# Mutating a minibinder against a DUF488 domain-containing protein

The surface this binder covered, on a DUF488 domain-containing protein from Alphaproteobacteria, was a patch of loops and helices where arginines and lysines lay beside a few hydrophobic side chains. Every structure here was predicted, and every outcome was computed from those structures rather than measured.

Target sequence: MPSVLYTVGYEGADIVHFLRTLQDCGIKRLIDIRDVPISRKRGFSKTALANALEEQGIAYIHLKALGDPKAGREAMRRGDYPAFLEIYSSHIATTEGQKALRKAVELAEESPSILLCYERSPTHCHRTVVAKEMALLTDFTVKNVGVNP

Starting binder, 92 residues: MARKLKNYTPEETLEILDKAVDILEYEADISDEFRAENEKYVAILKEYRSAVRAGRPSPEVPGIEELLDEMRLDGDPDLQEIFDALYSFLFQ

Backbone model:
């Protein structure tokens, strides 16, 4: 049976409801795919998030090479999705991007894993490209979850 | 009790400023929630970076003290560490 790969964005979430969502899904590892894993939203910067996850028995890893580079973020900010896709696809096709993808697959095959980025909707978010690329490398079923208030 | 802050070199401070700019630009790029405020802060930090580069790390940069005070309060440990360092350099 194929493994399940989860994705989530923390837009509009608080840390308490976020952690509850992960526990309800049975998540054992969060894979942080933000280019910069620091946020002004309380609880979502790398150190605070990793500590809160560890208290819940959830492992944390940051795979920066899967992050959306500045040029990709700028393209998305102006609404140019084709430019974003071109930029991000080139980024993920690099040696470092491919190494990080293979690492993400390895980790997700070991235990129930969730990809983290900011956007609530997976539409037009780099996490959807990452999930699709991972599903091309192994037999994952992708489940996009939302954090309820 | 005496406050014990590390003295930072201009080069160390420039690296920390680059990190602060990167963090705030990232969140402005992806989030409407912080965009306007972060864009304002990035402009102030870039002006301060220019002053440090020129050997003039002065509080004369408009808004730098207010920015540092806001970013140091109730912050995440990672953010607080960065902005505490910038605060220390500004006042050393």
């Amino acid at each position: 049976m194929p493994s399940v790969l989860y994705t989530v964005g923390y837009e509009g979430a608080d840390i308490v409801h976020f952690l509850r969502t992960l526990q309800d899904c049975g998540i054992k590892r969060l894979i942080d795919i933000r280019d910069v894993p620091i946020s002004r939203k309380r609880g979502f910067s790398k150190t605070a998030l990793a500590n809160a996850l560890e208290e819940q028995g959830i492992a944390y890893i940051h795979l920066k090479a899967l992050g959306d580079p500045k040029a990709g973020r700028e393209a998305m900010r102006r609404g140019d999705y084709p430019a974003f896709l071109e930029i991000y696809s080139s980024h993920i096709a690099t040696t470092e991007g491919q190494k990080a993808l293979r690492k993400a697959v390895e980790l997700a095959e070991e235990s129930p894993s969730i990809l983290l980025c900011y956007e609530r909707s997976p539409t037009h978010c780099h996490r959807t490209v990452v999930a699709k690329e991972m599903a091309l490398l192994t037999d994952f079923t992708v489940k996009n979850v939302g954090v309820n208030p | 009790m005496a406050r014990k802050l590390k003295n930072y070199t201009p080069e160390e401070t420039l690296e920390i400023l680059d990190k602060a700019v990167d963090i705030l630009e990232y969140e402005a790029d992806i989030s409407d929630e912080f965009r306007a405020e972060n864009e304002k802060y990035v402009a102030i930090l870039k002006e301060y970076r220019s002053a440090v580069r020129a050997g003039r790390p002065s509080p004369e940069v408009p808004g730098i003290e207010e920015l540092l005070d806001e970013m140091r309060l109730d912050g995440d440990p990672d953010l607080q560490e960065i902005f505490d360092a910038l605060y220390s350099f500004l006042f050393q």

The binder initially met the target's Val36 and Ile38 with nonpolar groups, and its Arg40, Lys41, Lys70, Arg73 and Arg77 with acidic ones. Each candidate carried mutations in the binder and was compared with the reference, the best design up to that point.

1. Under Leu24→Phe + Ala28→Thr, predicted affinity moved upward. In the first helix, Phe24 lay against the target's Arg40, which leucine had only grazed. In the following loop, Thr28 hydrogen-bonded through its backbone to the target's Tyr118. The binder also repositioned, so that its Asp18 and Asp22 formed salt bridges with Lys70 and Arg73, respectively. Neither mutation could be credited alone, and both entered the reference.

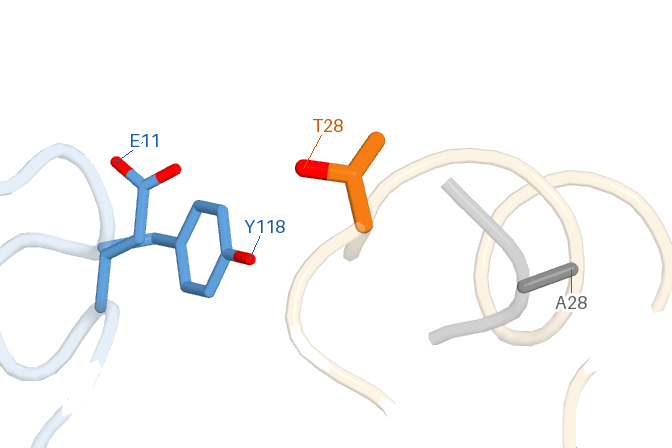
Ala28→Thr near the target's Glu11 and Tyr118, with the old binder overlaid on the new pose, the old side chain gray, the new one orange and target residues blue. The close-ups each come from a single predicted structure, whose polar contacts are dashed; the text counts only contacts that most of the models share.

2. For the Asp18→Ala + Met71→His variant, predicted binding deteriorated sharply. Alanine removed the first helix's salt bridge to the target's Lys70, while His71, in the third helix, lost methionine's faint contact with Arg40. The pose shifted too. The missing charge pair was a plausible cause, though it was not tested alone.

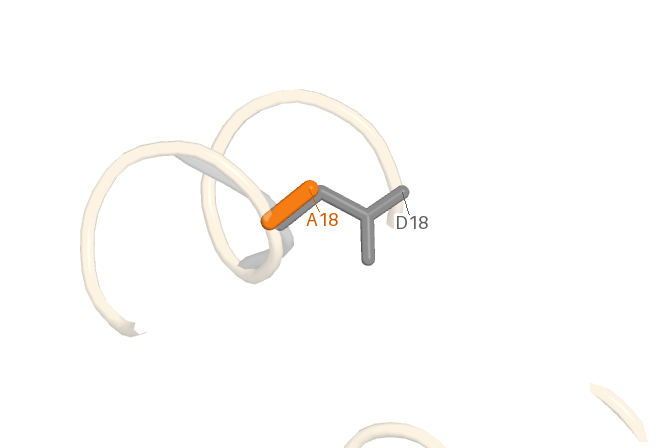
Asp18→Ala, with the old binder overlaid on the new pose and no target residue near enough to draw.

3. Asp78→Gly was expected to weaken binding greatly. In the fourth helix, Asp78 had nestled against the target's Ile38, Ser45 and Lys46, hydrogen-bonding to the backbone of Lys46 and Thr47 and to the Thr47 side chain. Glycine kept only a brush with Ile38. This lone mutation suggested an anchor, since a short carboxylate is well suited to accepting hydrogen bonds from backbone amides.

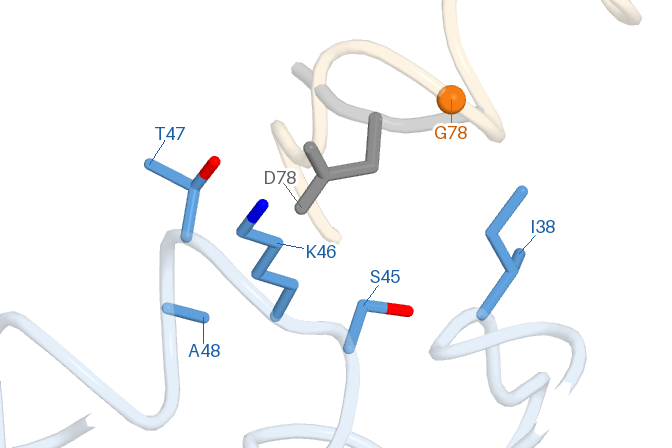
Asp78→Gly beside the target's Ile38, Ser45, Lys46 and Thr47.

4. The Phe24→Tyr + Phe34→Met mutant honestly looked like a wash in the prediction. Tyr24 rested on the target's Arg40 as phenylalanine had, and position 34, in the second helix, stayed marginal to that arginine. Either aromatic ring seemed serviceable at position 24, and the reference was unchanged.

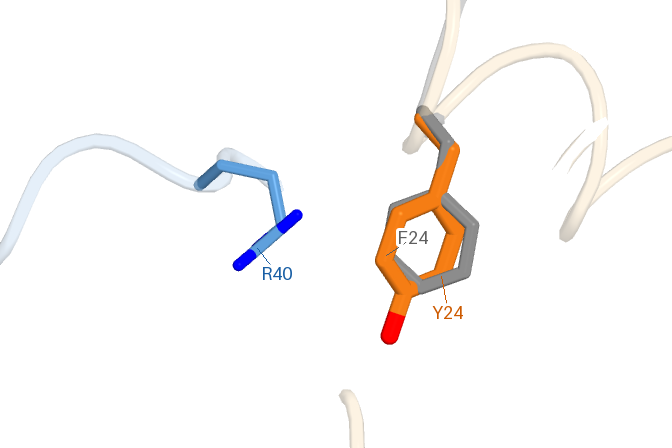
Phe24→Tyr against the target's Arg40.

5. With Asp18→Tyr + Glu27→Trp + Asp78→Tyr + Leu79→Met in place, the modelled binder plausibly held the target far less well. Tyr18 lost the bridge to the target's Lys70. In the loop, Trp27 still packed and reached the backbone of Ile38, but gave up glutamate's hydrogen bonds to Tyr10 and Ser39. Tyr78 and Met79 both touched Ile38, but the hydrogen bonds of the binder's Asp78 were gone, and the pose moved. Aromatic bulk apparently could not replace these acids.

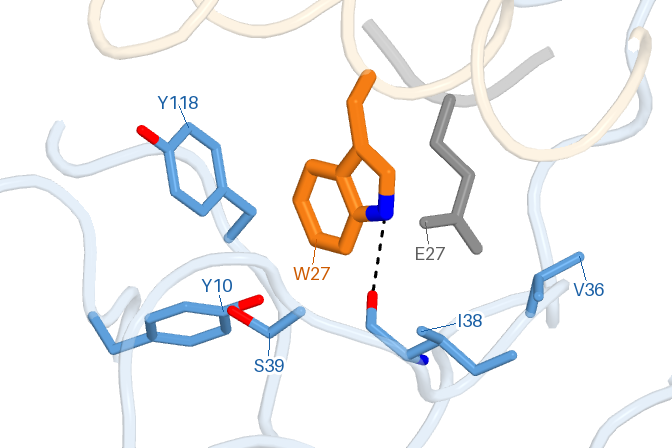
Glu27→Trp among the target's Tyr10, Ile38, Ser39 and Tyr118, with the old binder overlaid on the new pose.

6. What Asp29→Tyr + Leu79→Glu produced was much weaker predicted binding, with no reliable placement on the target. The binder's loop residue Asp29 had paired with the target's Lys41 and hydrogen-bonded to Tyr118 and the Gly12 backbone, while Leu79 had covered Ile38. A large ring in that polar niche, or a charge against the isoleucine, could each have been responsible.

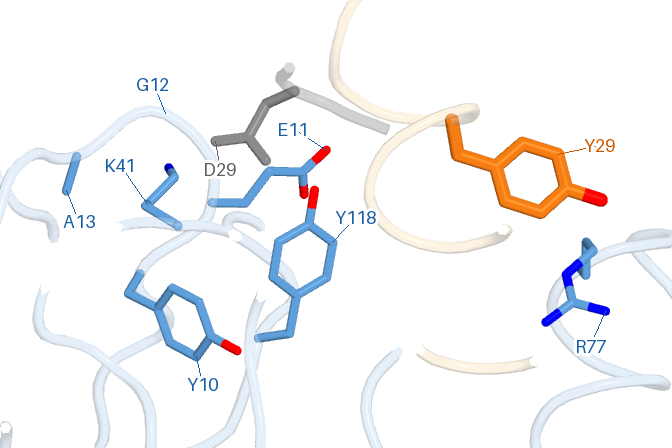
Asp29→Tyr, overlaid on the earlier pose, near the target's Glu11, Gly12, Lys41 and Tyr118.

7. Under Asp22→Glu + Glu25→Gln + Tyr26→Gln + Asp78→Ser, predicted affinity fell steeply, and no trustworthy pose emerged. In the reference, Asp22 had bridged to the target's Arg73 and Arg77, and Glu25 had skimmed Arg77. Tyr26 had lain against Arg73 and Tyr118 while hydrogen-bonding to Glu119. Losing the binder's Asp78 again might have been enough, but the other mutations could not be cleared.

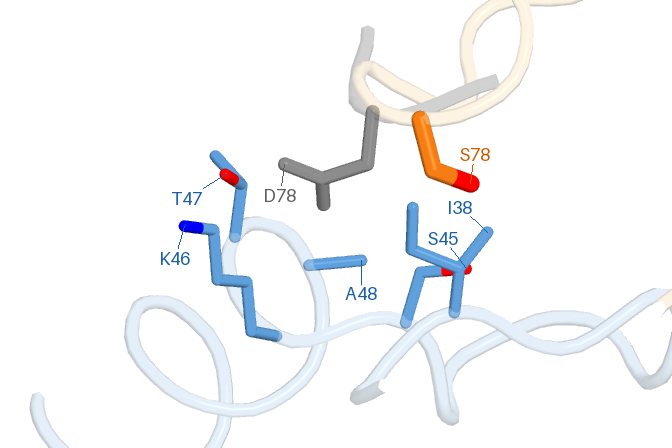
Asp78→Ser, overlaid on the earlier pose, beside the target's Ile38, Ser45, Lys46 and Thr47.

8. For the Phe24→Trp + Tyr26→His + Glu27→Tyr + Met71→Gly variant, modelled binding probably deteriorated severely, and the complex could not be placed with confidence. The mutations altered neighboring residues that had engaged the target's Arg40, Glu119, Tyr10 and Ser39, and put a helix-destabilizing glycine in the binder's third helix. Without new contacts to inspect, the cause remained open.

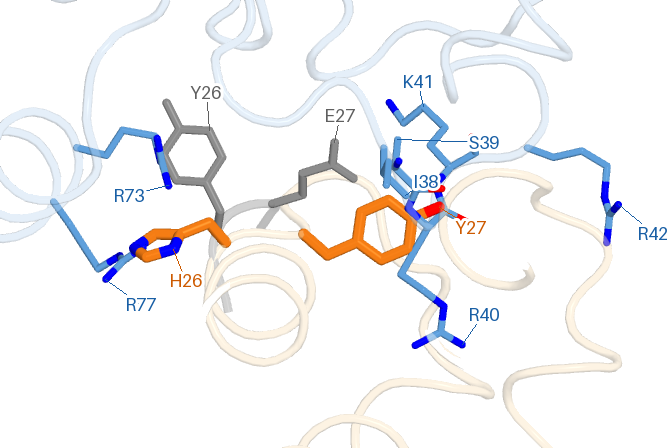
Glu27→Tyr and Tyr26→His, overlaid on the earlier pose, near the target's Ser39, Arg40, Arg73 and Arg77.

9. Asp22→Ala was expected to improve binding, and it joined the reference. This first-helix position gave up its salt bridges to the target's Arg73 and Arg77 and kept only a light touch on Arg73, while the binder's Asp18 gained packing against Lys70. The contacts did not readily explain the gain. Alanine may have steadied the helix, and exposed salt bridges often contribute little once the cost of shedding water is paid.

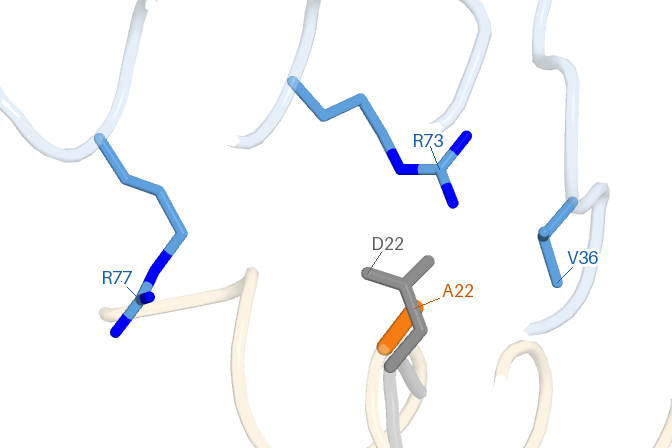
Asp22→Ala near the target's Val36, Arg73 and Arg77.

10. The Lys19→Glu + Phe24→Tyr + Tyr41→Leu + Pro77→Gln mutant looked like a long step backward in the prediction. The binder's Glu19 and Gln77 only grazed the target's Val36 and Thr47, respectively, where their predecessors had packed. Leu41 lost a faint contact with Arg40, while Tyr24 stayed on it. Because Tyr24 had seemed tolerable earlier, suspicion fell on the other mutations.

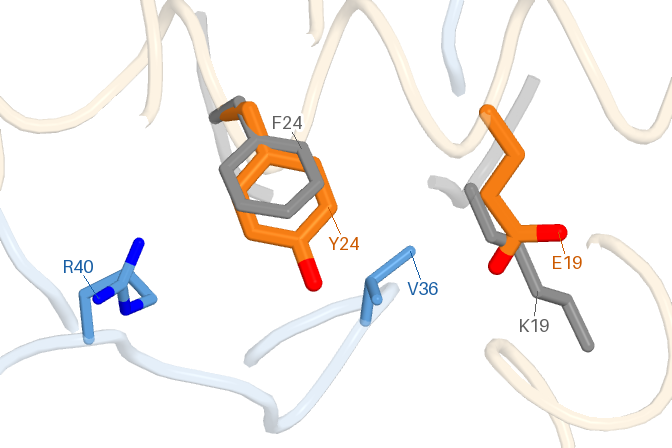
Phe24→Tyr and Lys19→Glu beside the target's Arg40 and Val36.

11. With Glu25→Trp + Asp29→Gln in place, the binder was predicted to bind far worse. Glu25 had by now formed a salt bridge with the target's Arg77, which tryptophan scarcely reached. In a shifted pose, Gln29 left the niche formed by Gly12, Lys41 and Tyr118 and hydrogen-bonded to Arg73 instead. As in candidate 6, a short acid seemed to suit position 29, although it was never changed alone.

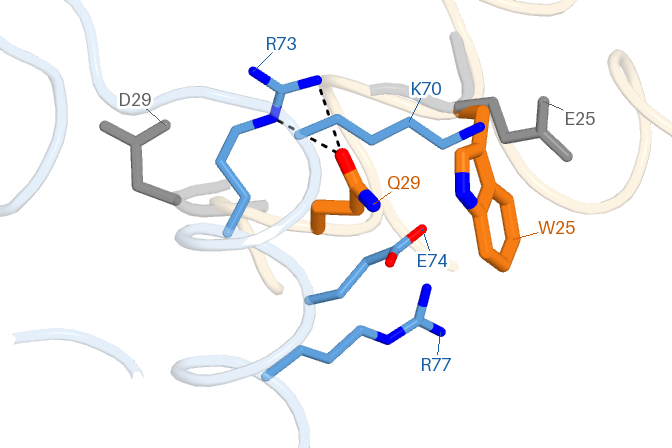
Asp29→Gln and Glu25→Trp near the target's Lys70, Arg73 and Arg77, with the old binder overlaid on the new pose.

12. What Asp76→Asn produced was much weaker computed binding. In the loop before the fourth helix, asparagine kept the hydrogen bond to the target's Ser45 and added one to the Ser39 backbone. Yet the pose shifted, and the binder's first helix lost contacts with Lys70 and Val36. The local hydrogen bonds did not explain the drop, but the negative charge may have helped position the binder on this basic surface.

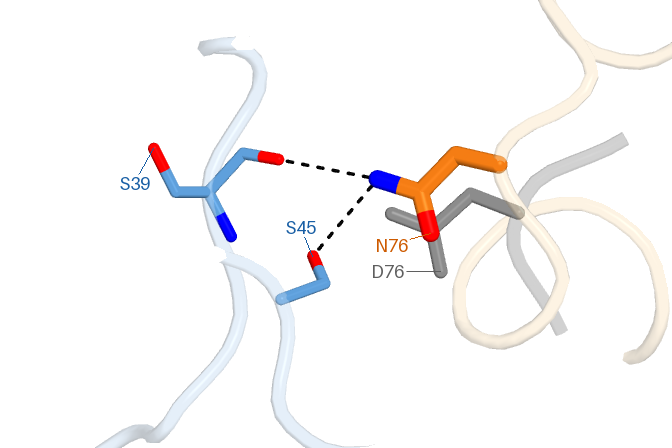
Asp76→Asn beside the target's Ser39 and Ser45.

13. Under Tyr26→Phe + Glu37→Arg, predicted affinity moved downward. Phe26 still packed against the target's Tyr118 and Glu119, but it lacked the hydroxyl for bonding to Glu119 and no longer lay on Arg73. In the second helix, Arg37 replaced a salt bridge to the target's Arg40 with a nearby positive charge. Either change could have been costly.

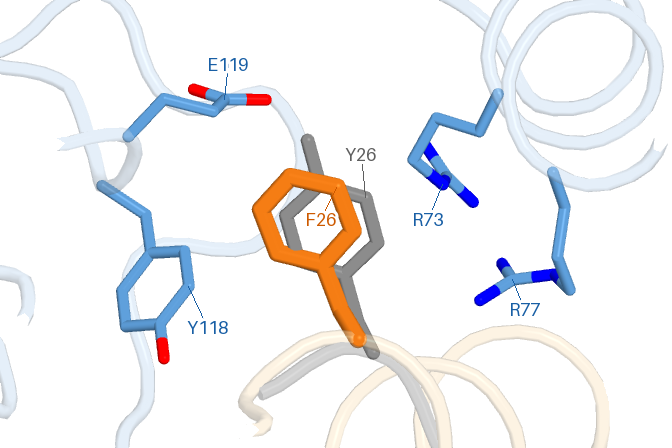
Tyr26→Phe among the target's Arg73, Arg77, Tyr118 and Glu119.

14. For the Tyr41→Arg + Leu79→Val variant, predicted binding probably deteriorated. The binder's Arg41 brought positive charge close to the target's Arg40, which lost its bonds to the binder's Glu37 and Asn38 but gained a bridge to Asp74. The shorter Val79 hardly reached the target's Ile38. Repulsion and looser packing were both reasonable explanations.

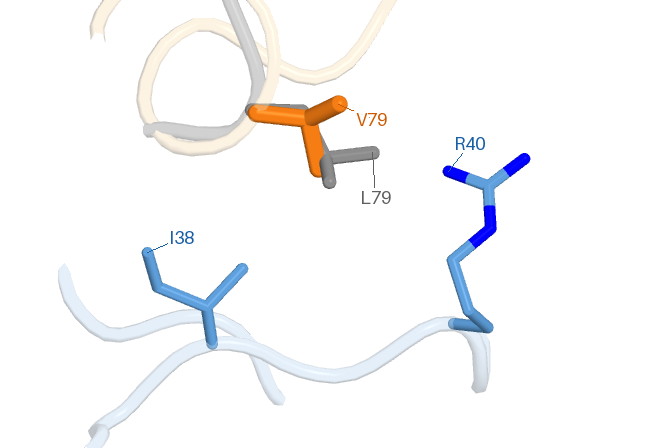
Leu79→Val near the target's Ile38 and Arg40.

15. Lys19→Gln + Tyr48→Phe + Pro77→Glu + Leu79→Ile was expected to improve binding, and all were kept. The binder's Gln19 and Glu77 preserved the packing on the target's Val36 and Thr47, respectively, while Phe48, like tyrosine before it, made no lasting contact. Ile79 covered the target's Ile38 and also reached Arg40. Fuller packing and a more negative net charge may have helped, but no mutation was isolated.

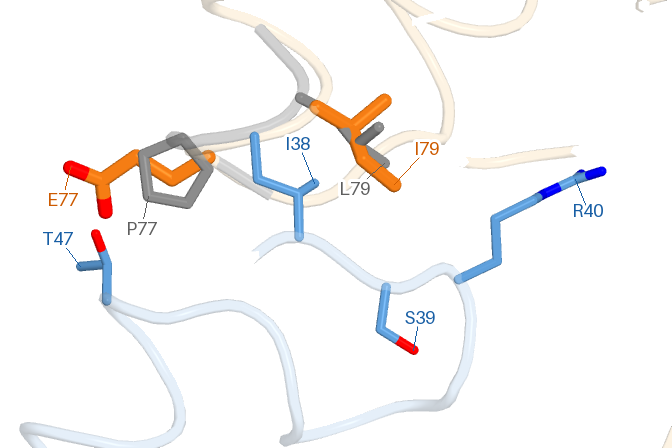
Leu79→Ile and Pro77→Glu beside the target's Ile38, Arg40 and Thr47.

Candidate 15 was the best design overall, with a confidently modelled interface and far better predicted binding than the start. It carried Lys19→Gln + Asp22→Ala + Leu24→Phe + Ala28→Thr + Tyr48→Phe + Pro77→Glu + Leu79→Ile.

Final sequence: MARKLKNYTPEETLEILDQAVAIFEYETDISDEFRAENEKYVAILKEFRSAVRAGRPSPEVPGIEELLDEMRLDGDEDIQEIFDALYSFLFQ

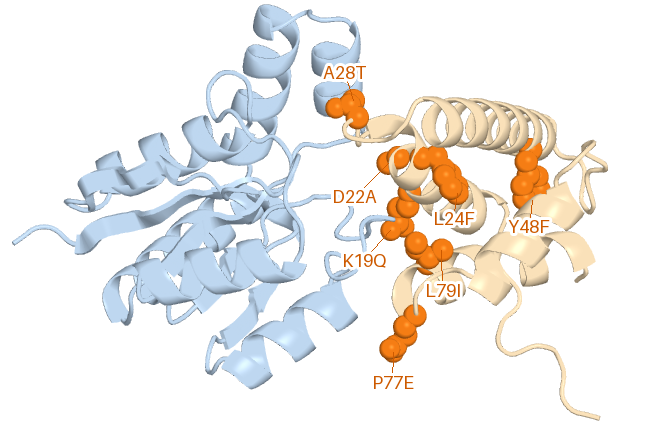
The final complex, with the target pale blue, the binder pale orange and side chains differing from the start as orange spheres.

The predictions favored a binder with precisely placed acids. The clearest cases, each tested alone, were Asp78 against the target's Lys46 and Thr47, and Asp76 beside Ser45. Combined mutations also supported Asp29 at the target's Gly12, Lys41 and Tyr118, Glu27 at Tyr10 and Ser39, Asp18 at Lys70, Glu25 at Arg77, and Glu37 at Arg40. Around those acids, the favored binder had phenylalanine or tyrosine at position 24 against the target's Arg40, Tyr26 reaching Glu119, and isoleucine or leucine at position 79 over Ile38.

The predictions disfavored neutral or bulky replacements for these acids and new arginines near the target's Arg40. Not every salt bridge was worth keeping, however: at binder position 22, they favored alanine over aspartate.